# Mutating a minibinder against a lactococcin 972 family bacteriocin

The target, a lactococcin 972 family bacteriocin from Bacilli: MKLKRFLIFLMLAPSISISTPATVDATVKSPTFHGVKIHWEYGRTFFTYSYSIVQTGRFTHSATANSTFSGWKRPGVKAVAKQYVGWRSAVAYWNCR

The starting minibinder, 63 residues long: MVKAKAFKNKNGETVIRIIFNGETYFKRTKDLEEGETITTGVHIEDQDFEFTLTVDEESEDDQ

Backbone model:
Amino acid sequence: MKLKRFLIFLMLAPSISISTPATVDATVKSPTFHGVKIHWEYGRTFFTYSYSIVQTGRFTHSATANSTFSGWKRPGVKAVAKQYVGWRSAVAYWNCR
Amino acid sequence: MVKAKAFKNKNGETVIRIIFNGETYFKRTKDLEEGETITTGVHIEDQDFEFTLTVDEESEDDQ
């Protein structure tokens, strides 16, 4: 590798791998429903899409990204919702019943 | 403060309405009937909220 690799690394050191536009701004949390933790991941993908992912092995669940509803999923089936939001705020939901 | 309500709209869809800082957020779901409950968590801006809501009849409680 030439000096080009060295320069790019120094320029992007605090943001290593930012060169991929597929970077996801993600948050993972474990909300509690009926005393049981569920898995909730949400954020932005490509800075313009809102997404929400919900996983649980115990409950009927779903995800909503802004106004896009994943549908109700049985325990053990991943719920995924994603919506283009452009400049608008990303709003993420988990749902259980 | 934040407020939330679940209700049937005039088209028979179940709506969850959240009001935060004067802004209104709607989401729709299906396969929930009046009297059923849903627990929903939401991330709005930098805050998380959680609600357990019972689906109400459309506008009946207003009049």

The site centers on a target strand running from A92 to R97. Binder strand 4 pairs with it through backbone hydrogen bonds from T39, G41 and H43 to target C96, W94 and A92. Binder strand 3 and the following loop meet target T64, F69, W72, Y93 and N95, while strand 5 reaches target K29 and W94.

All structures and binding effects here are computed, and none has been measured. Each variant mutates the working design, meaning the best binder so far, and is compared with it.

## G41->I

G41->I, in strand 4, is predicted to weaken binding greatly. Glycine pairs with the backbone of target W94, whereas the isoleucine variant cannot be placed reliably on the target. A branched side chain probably lacks room where the strands meet. G41 stays.

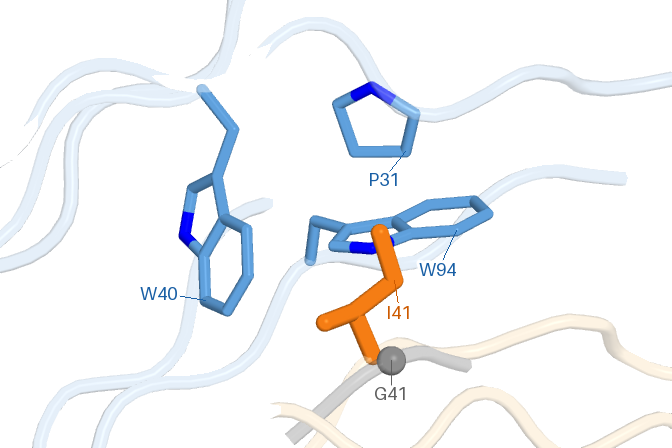
G41->I laid onto the earlier pose, with the old side chain gray, the new one orange, and target P31, W40 and W94 blue. The close-ups each come from a single predicted structure, whose polar contacts are dashed; the description keeps to bonds found in a majority of the models.

## K27->Q

With K27->Q, in strand 3, the modelled interface improves greatly. Lysine lies against target T64 and Y93 and hydrogen bonds to N95. Glutamine keeps these contacts and adds a hydrogen bond to T64. Its neutral amide both donates and accepts, which may suit this uncharged polar patch. Although binder I18 loses its packing with target Y93, and binder T29 its bond to target W72, this becomes the working design.

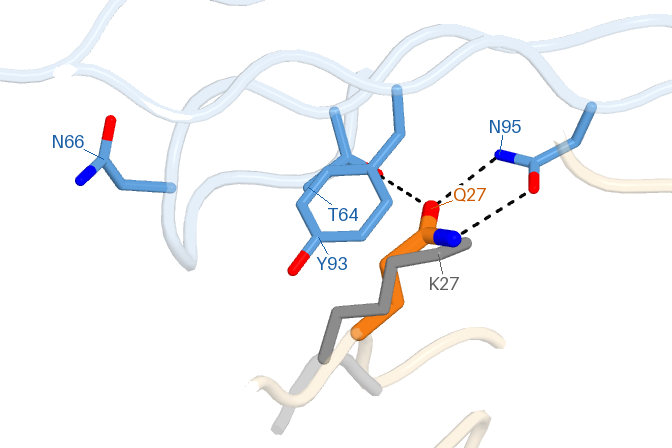
K27->Q beside target T64, N66, Y93 and N95.

## L32->Q/I38->N/T40->L/H43->D

L32->Q/I38->N/T40->L/H43->D comes out behind in the prediction and is set aside. In the loop, Q32 keeps leucine's contacts. On strand 4, N38 gains a hydrogen bond to target N95 but leaves W72, L40 gives up threonine's hydrogen bonds to target W94 and N95, and D43 loses contact with target W40. The missing hydroxyl and reduced aromatic packing are plausible costs, though neither is isolated.

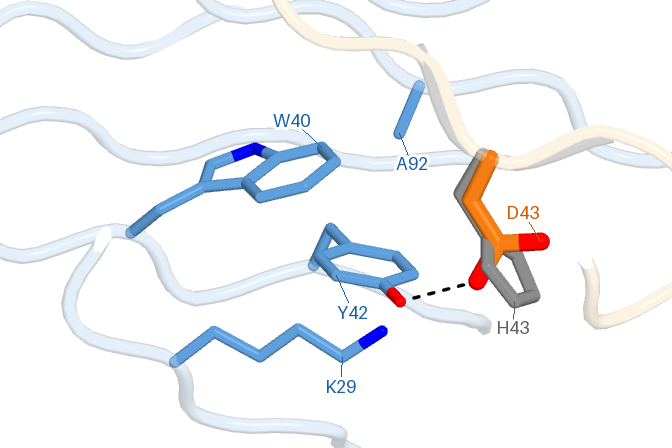
H43->D among target K29, W40, Y42 and A92.

## Y25->E/F26->W/L32->A/E50->Y

The calculation strongly disfavors Y25->E/F26->W/L32->A/E50->Y. On strand 3, E25 loses tyrosine's contact with target V91, and W26 remains peripheral. A32 no longer fills leucine's place against target W72 and R97. On strand 5, Y50 keeps target W94 and adds P31, which may be too little to repay the nonpolar surface lost elsewhere.

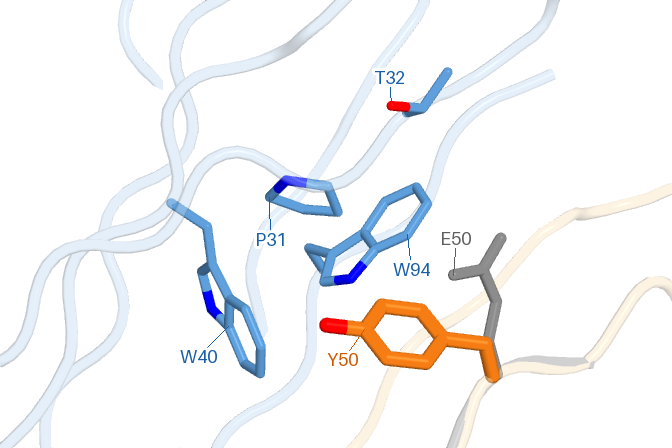
E50->Y near target P31, T32, W40 and W94.

## R28->K/T40->F/H43->L/E45->D

By the model, R28->K/T40->F/H43->L/E45->D is far less likely to bind. No dependable pose emerges, so only the old contacts offer clues. Binder R28 and E45 have little or no target contact, while the side chains of T40 and H43 hydrogen bond to target W94, N95 and Y42. Phenylalanine and leucine cannot replace those bonds, which may contribute.

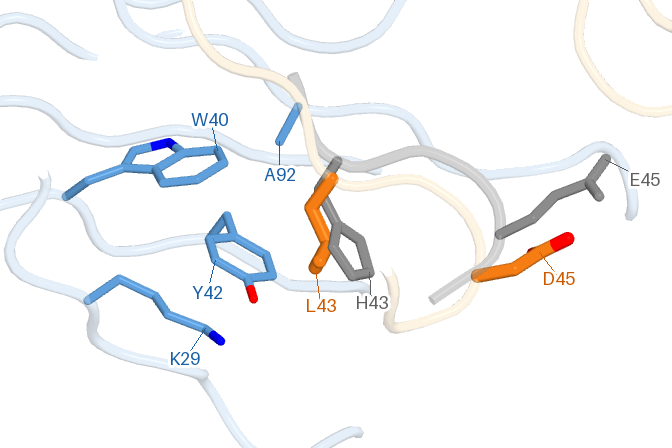
H43->L and E45->D with target K29, W40, Y42 and A92.

## I16->W/F26->I/Q27->M/V42->L

The modelled interface deteriorates sharply with I16->W/F26->I/Q27->M/V42->L. Binder W16, on strand 2, finds no lasting partner, I26 stays marginal, and L42 rests on target Y93 as valine does. M27 preserves glutamine's packing but drops its hydrogen bonds to target T64 and N95, and binder T40 loses its bond to target W94. These polar losses are likely contributors.

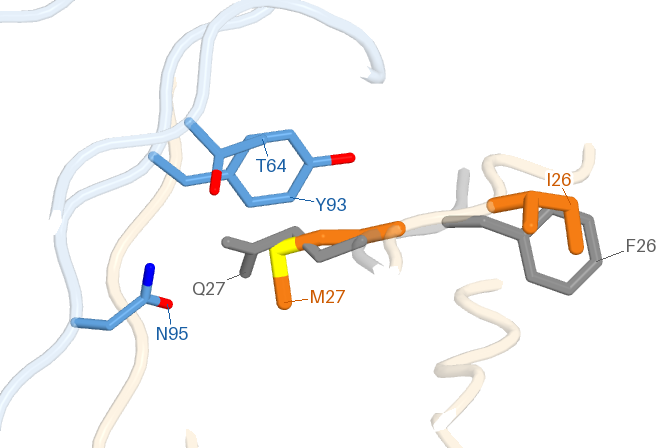
Q27->M and F26->I with target T64, Y93 and N95.

## G41->L

G41->L falls far behind in the prediction. Leucine retains the backbone bond to target W94 and presses against target P31, W40 and W94, but binder E50 loses its own contact with W94. Together with the isoleucine result, this suggests that bulk here crowds the interface even when it adds contacts.

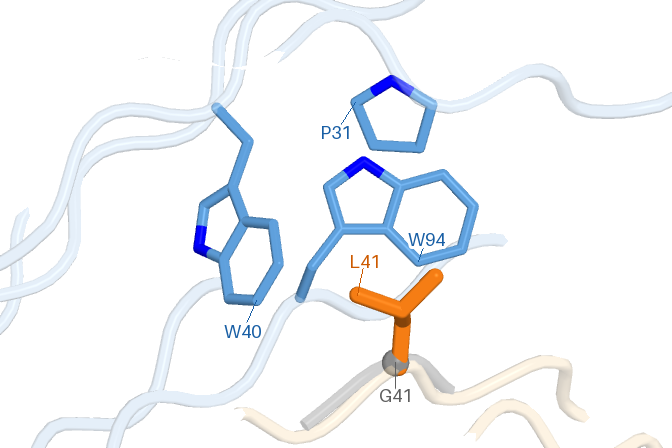
G41->L with target P31, W40 and W94.

## F26->R

F26->R, in strand 3, is predicted to strengthen binding. Both residues only graze target N66 and Y93, so the contacts do not explain the gain. A charged side chain may simply suit a position largely outside the interface. R26 joins Q27 in the working design.

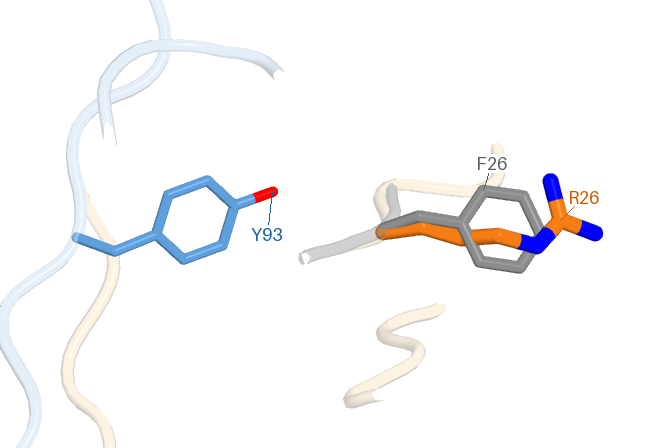
F26->R near target Y93.

## Y25->M/T37->Y/T39->W/V42->F

Y25->M/T37->Y/T39->W/V42->F is heavily disfavored by the calculation, which cannot settle on a bound arrangement. In the working design, Y25 meets target V91, T37 skims target R97, T39 sits against target F33 and W94, and V42 against target Y93. Loading strand 4 with aromatic rings may obstruct its pairing, but no single mutation can be blamed.

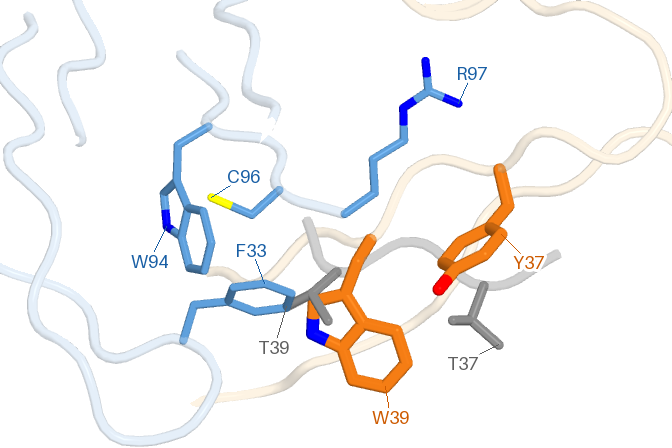
T39->W and T37->Y laid onto the earlier pose, with target F33, W94, C96 and R97.

## L32->V

L32->V leaves predicted binding essentially unchanged. Valine still reaches target W72 and R97 from the loop. Binder T29 gains contact with target W72, while other contacts lapse, including the backbone bond from binder D31 to target R97. A somewhat smaller aliphatic residue seems tolerable, and the working design keeps L32.

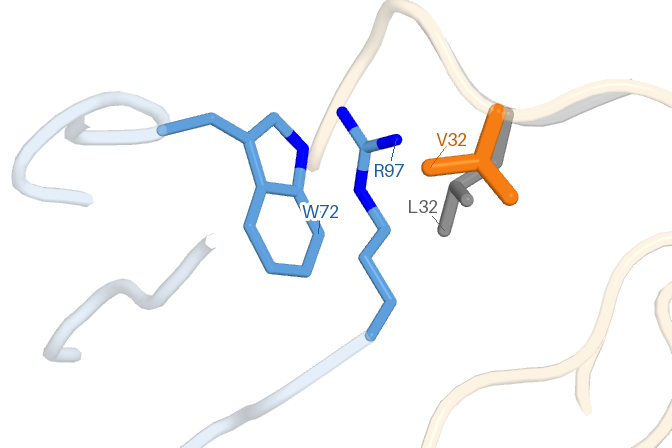
L32->V beside target W72 and R97.

## I18->L/Q27->K/T37->R/I38->S

I18->L/Q27->K/T37->R/I38->S makes the design much less likely to bind, by the model. Binder L18 gains packing with target Y93, and R37 remains peripheral. K27 hydrogen bonds to target T64 but lacks glutamine's bond to N95, while S38 surrenders isoleucine's close contact with target W72 and N95. The earlier comparison of lysine and glutamine implicates position 27, and the small serine may add to the cost.

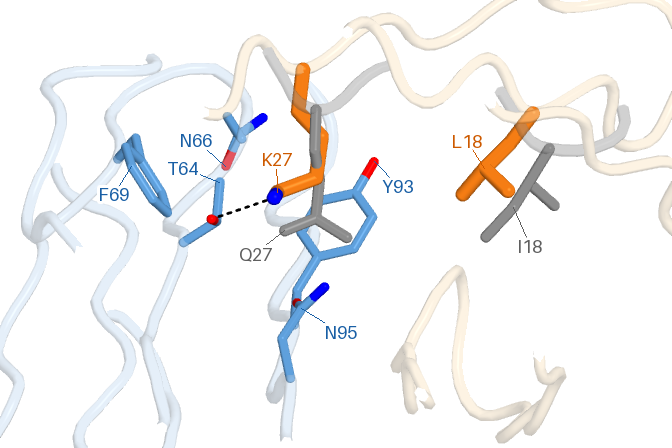
Q27->K and I18->L with target T64, N66, F69, Y93 and N95.

## L32->F

With L32->F, the modelled interface deteriorates. Phenylalanine meets target W72 and R97 as leucine does, but the backbones of binder K30 and D31 lose their hydrogen bonds to those residues. New contacts from binder T29 and D31 to target W72 apparently do not compensate. The ring may disturb a loop that accommodates leucine or valine.

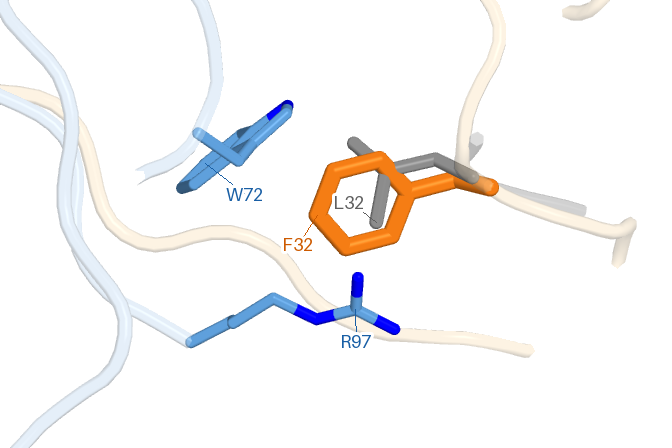
L32->F beside target W72 and R97.

## H43->D

Taken alone, H43->D comes out about level in the prediction. Aspartate keeps the hydrogen bond and packing with target Y42 and forms a salt bridge with target K29, but loses target W40 and the backbone bond to A92. The trade appears even, hinting that the earlier combination containing D43 suffers from its other mutations. H43 is retained.

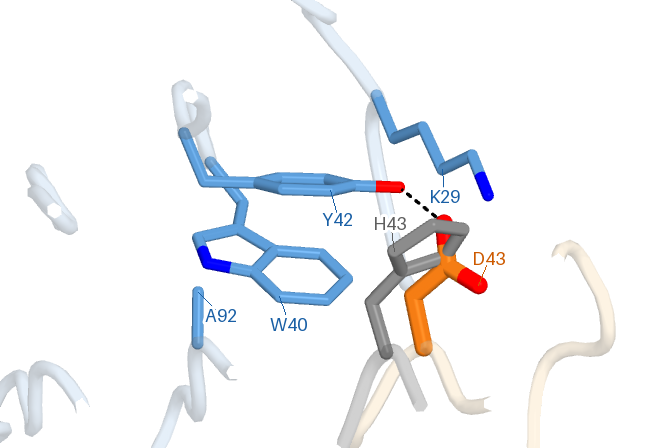
H43->D with target K29, W40, Y42 and A92.

## R28->Q

R28->Q, in strand 3, is predicted to weaken binding substantially. Arginine only brushes target F69, whereas glutamine lies against it and makes a backbone hydrogen bond to target W72. However, the binder shifts on the target, and its D48 loses packing with target K29. Arginine may support the original arrangement indirectly, since the local contacts do not account for so large a loss.

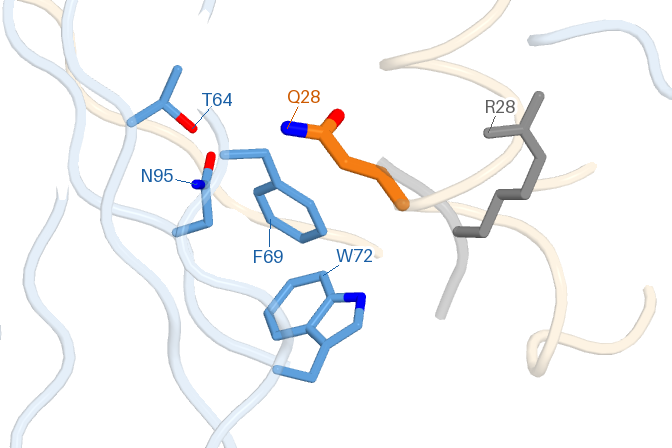
R28->Q, with the old binder laid onto the new pose, near target T64, F69, W72 and N95.

## E23->K/T29->L/E50->T/D56->E

The calculation favors E23->K/T29->L/E50->T/D56->E. Binder positions 23 and 56 have no persistent target contact before or after. L29 keeps threonine's contact with target F69, and T50 keeps glutamate's with target W94. Binder H43 gains a hydrogen bond to target K29, giving up target W40 and its bonds to Y42 and A92. Less polar side chains beside the aromatic rings may help, but the credit cannot be divided. All four mutations enter the working design.

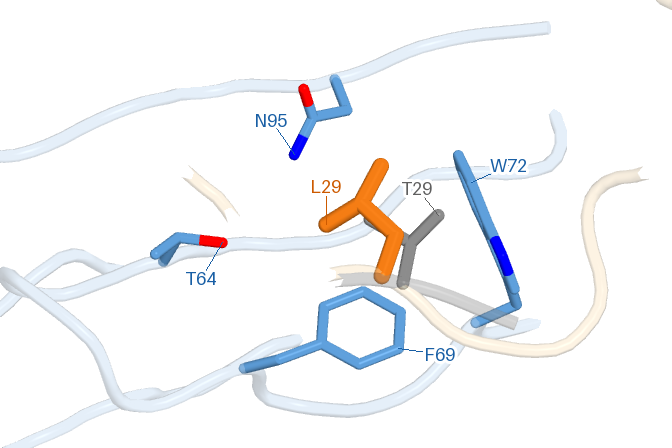
T29->L with target T64, F69, W72 and N95.

## L29->V

Predicted binding holds steady with L29->V. From strand 3, valine keeps target F69 and adds W72, and binder K30 also reaches F69, but binder L32 loses target W72. The packing seems merely redistributed, and L29 stays.

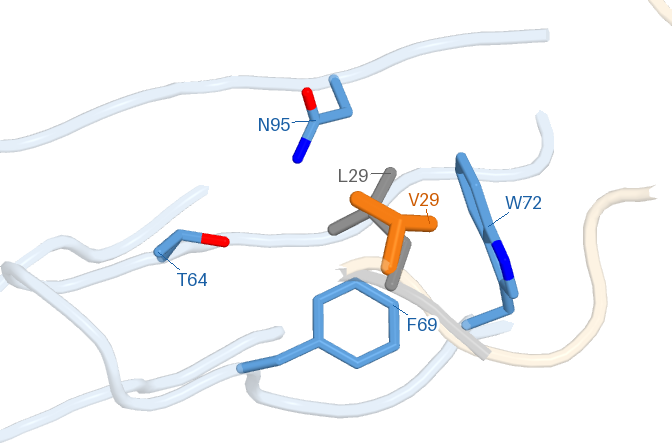
L29->V with target T64, F69, W72 and N95.

## D31->Q/I38->N/T39->W/V42->I

D31->Q/I38->N/T39->W/V42->I comes out far behind in the prediction. Binder Q31 and W39 keep their predecessors' contacts, and I42 adds target V91. N38 exchanges packing against target W72 and N95 for a hydrogen bond to N95. Target W94 loses both its bond from binder T40 and its contact with binder T50. Lost nonpolar contact at 38 and crowding at 39 are plausible causes.

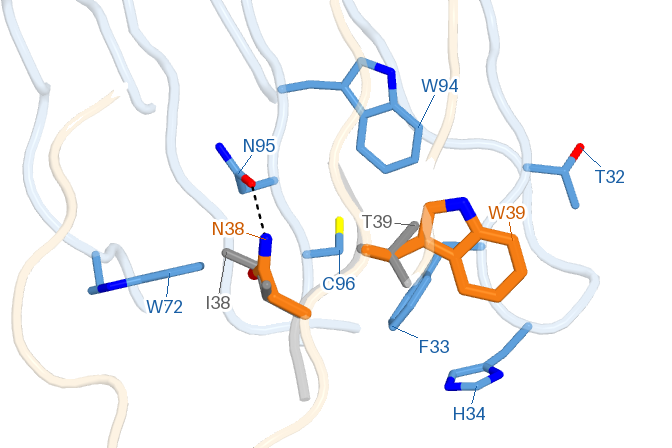
T39->W and I38->N with target F33, W72, W94, N95 and C96.

## The final design

The best design overall carries E23->K/F26->R/K27->Q/T29->L/E50->T/D56->E. It stands far ahead of the start in the prediction, and its interface is modelled with confidence.

Its sequence: MVKAKAFKNKNGETVIRIIFNGKTYRQRLKDLEEGETITTGVHIEDQDFTFTLTVEEESEDDQ

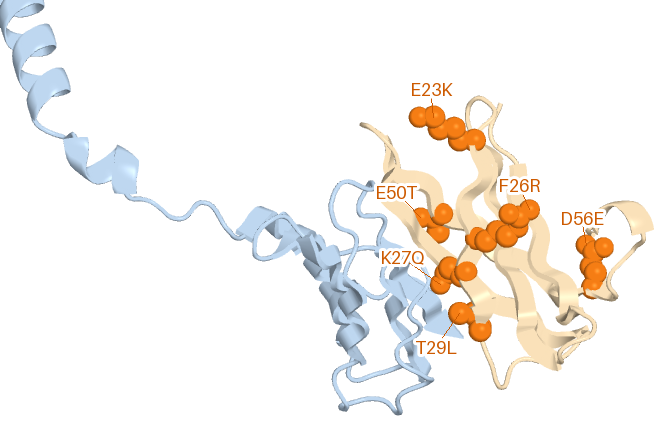
The final complex, with the target pale blue, the binder pale orange, and side chains that differ from the start as orange spheres.

## What this target wants from a binder

The predictions favor a binder strand paired closely with target W94 and C96. Position 41 calls for glycine, as both larger residues tried there fare badly. Around it, the favored pattern is nonpolar I38 against target W72, compact T39 beside target F33 and W94, a T40 hydroxyl for hydrogen bonding, and V42 against target Y93, though these preferences rest on combined mutations.

On strand 3, the clearest predicted gain comes from glutamine at 27, bonding to target T64 and N95. Arginine is favored at 26 and 28 despite little direct contact. Leucine or valine serves at 29 and 32, by target F69, W72 and R97. At the other end of the site, binder D48 pairs with the charge of target K29, and position 43 accepts histidine or aspartate.

The calculations argue against bulk at 41, phenylalanine at 32, lysine at 27, glutamine at 28, and combinations that crowd strand 4 or remove its hydrogen bonds. An added contact is best judged alongside what it displaces.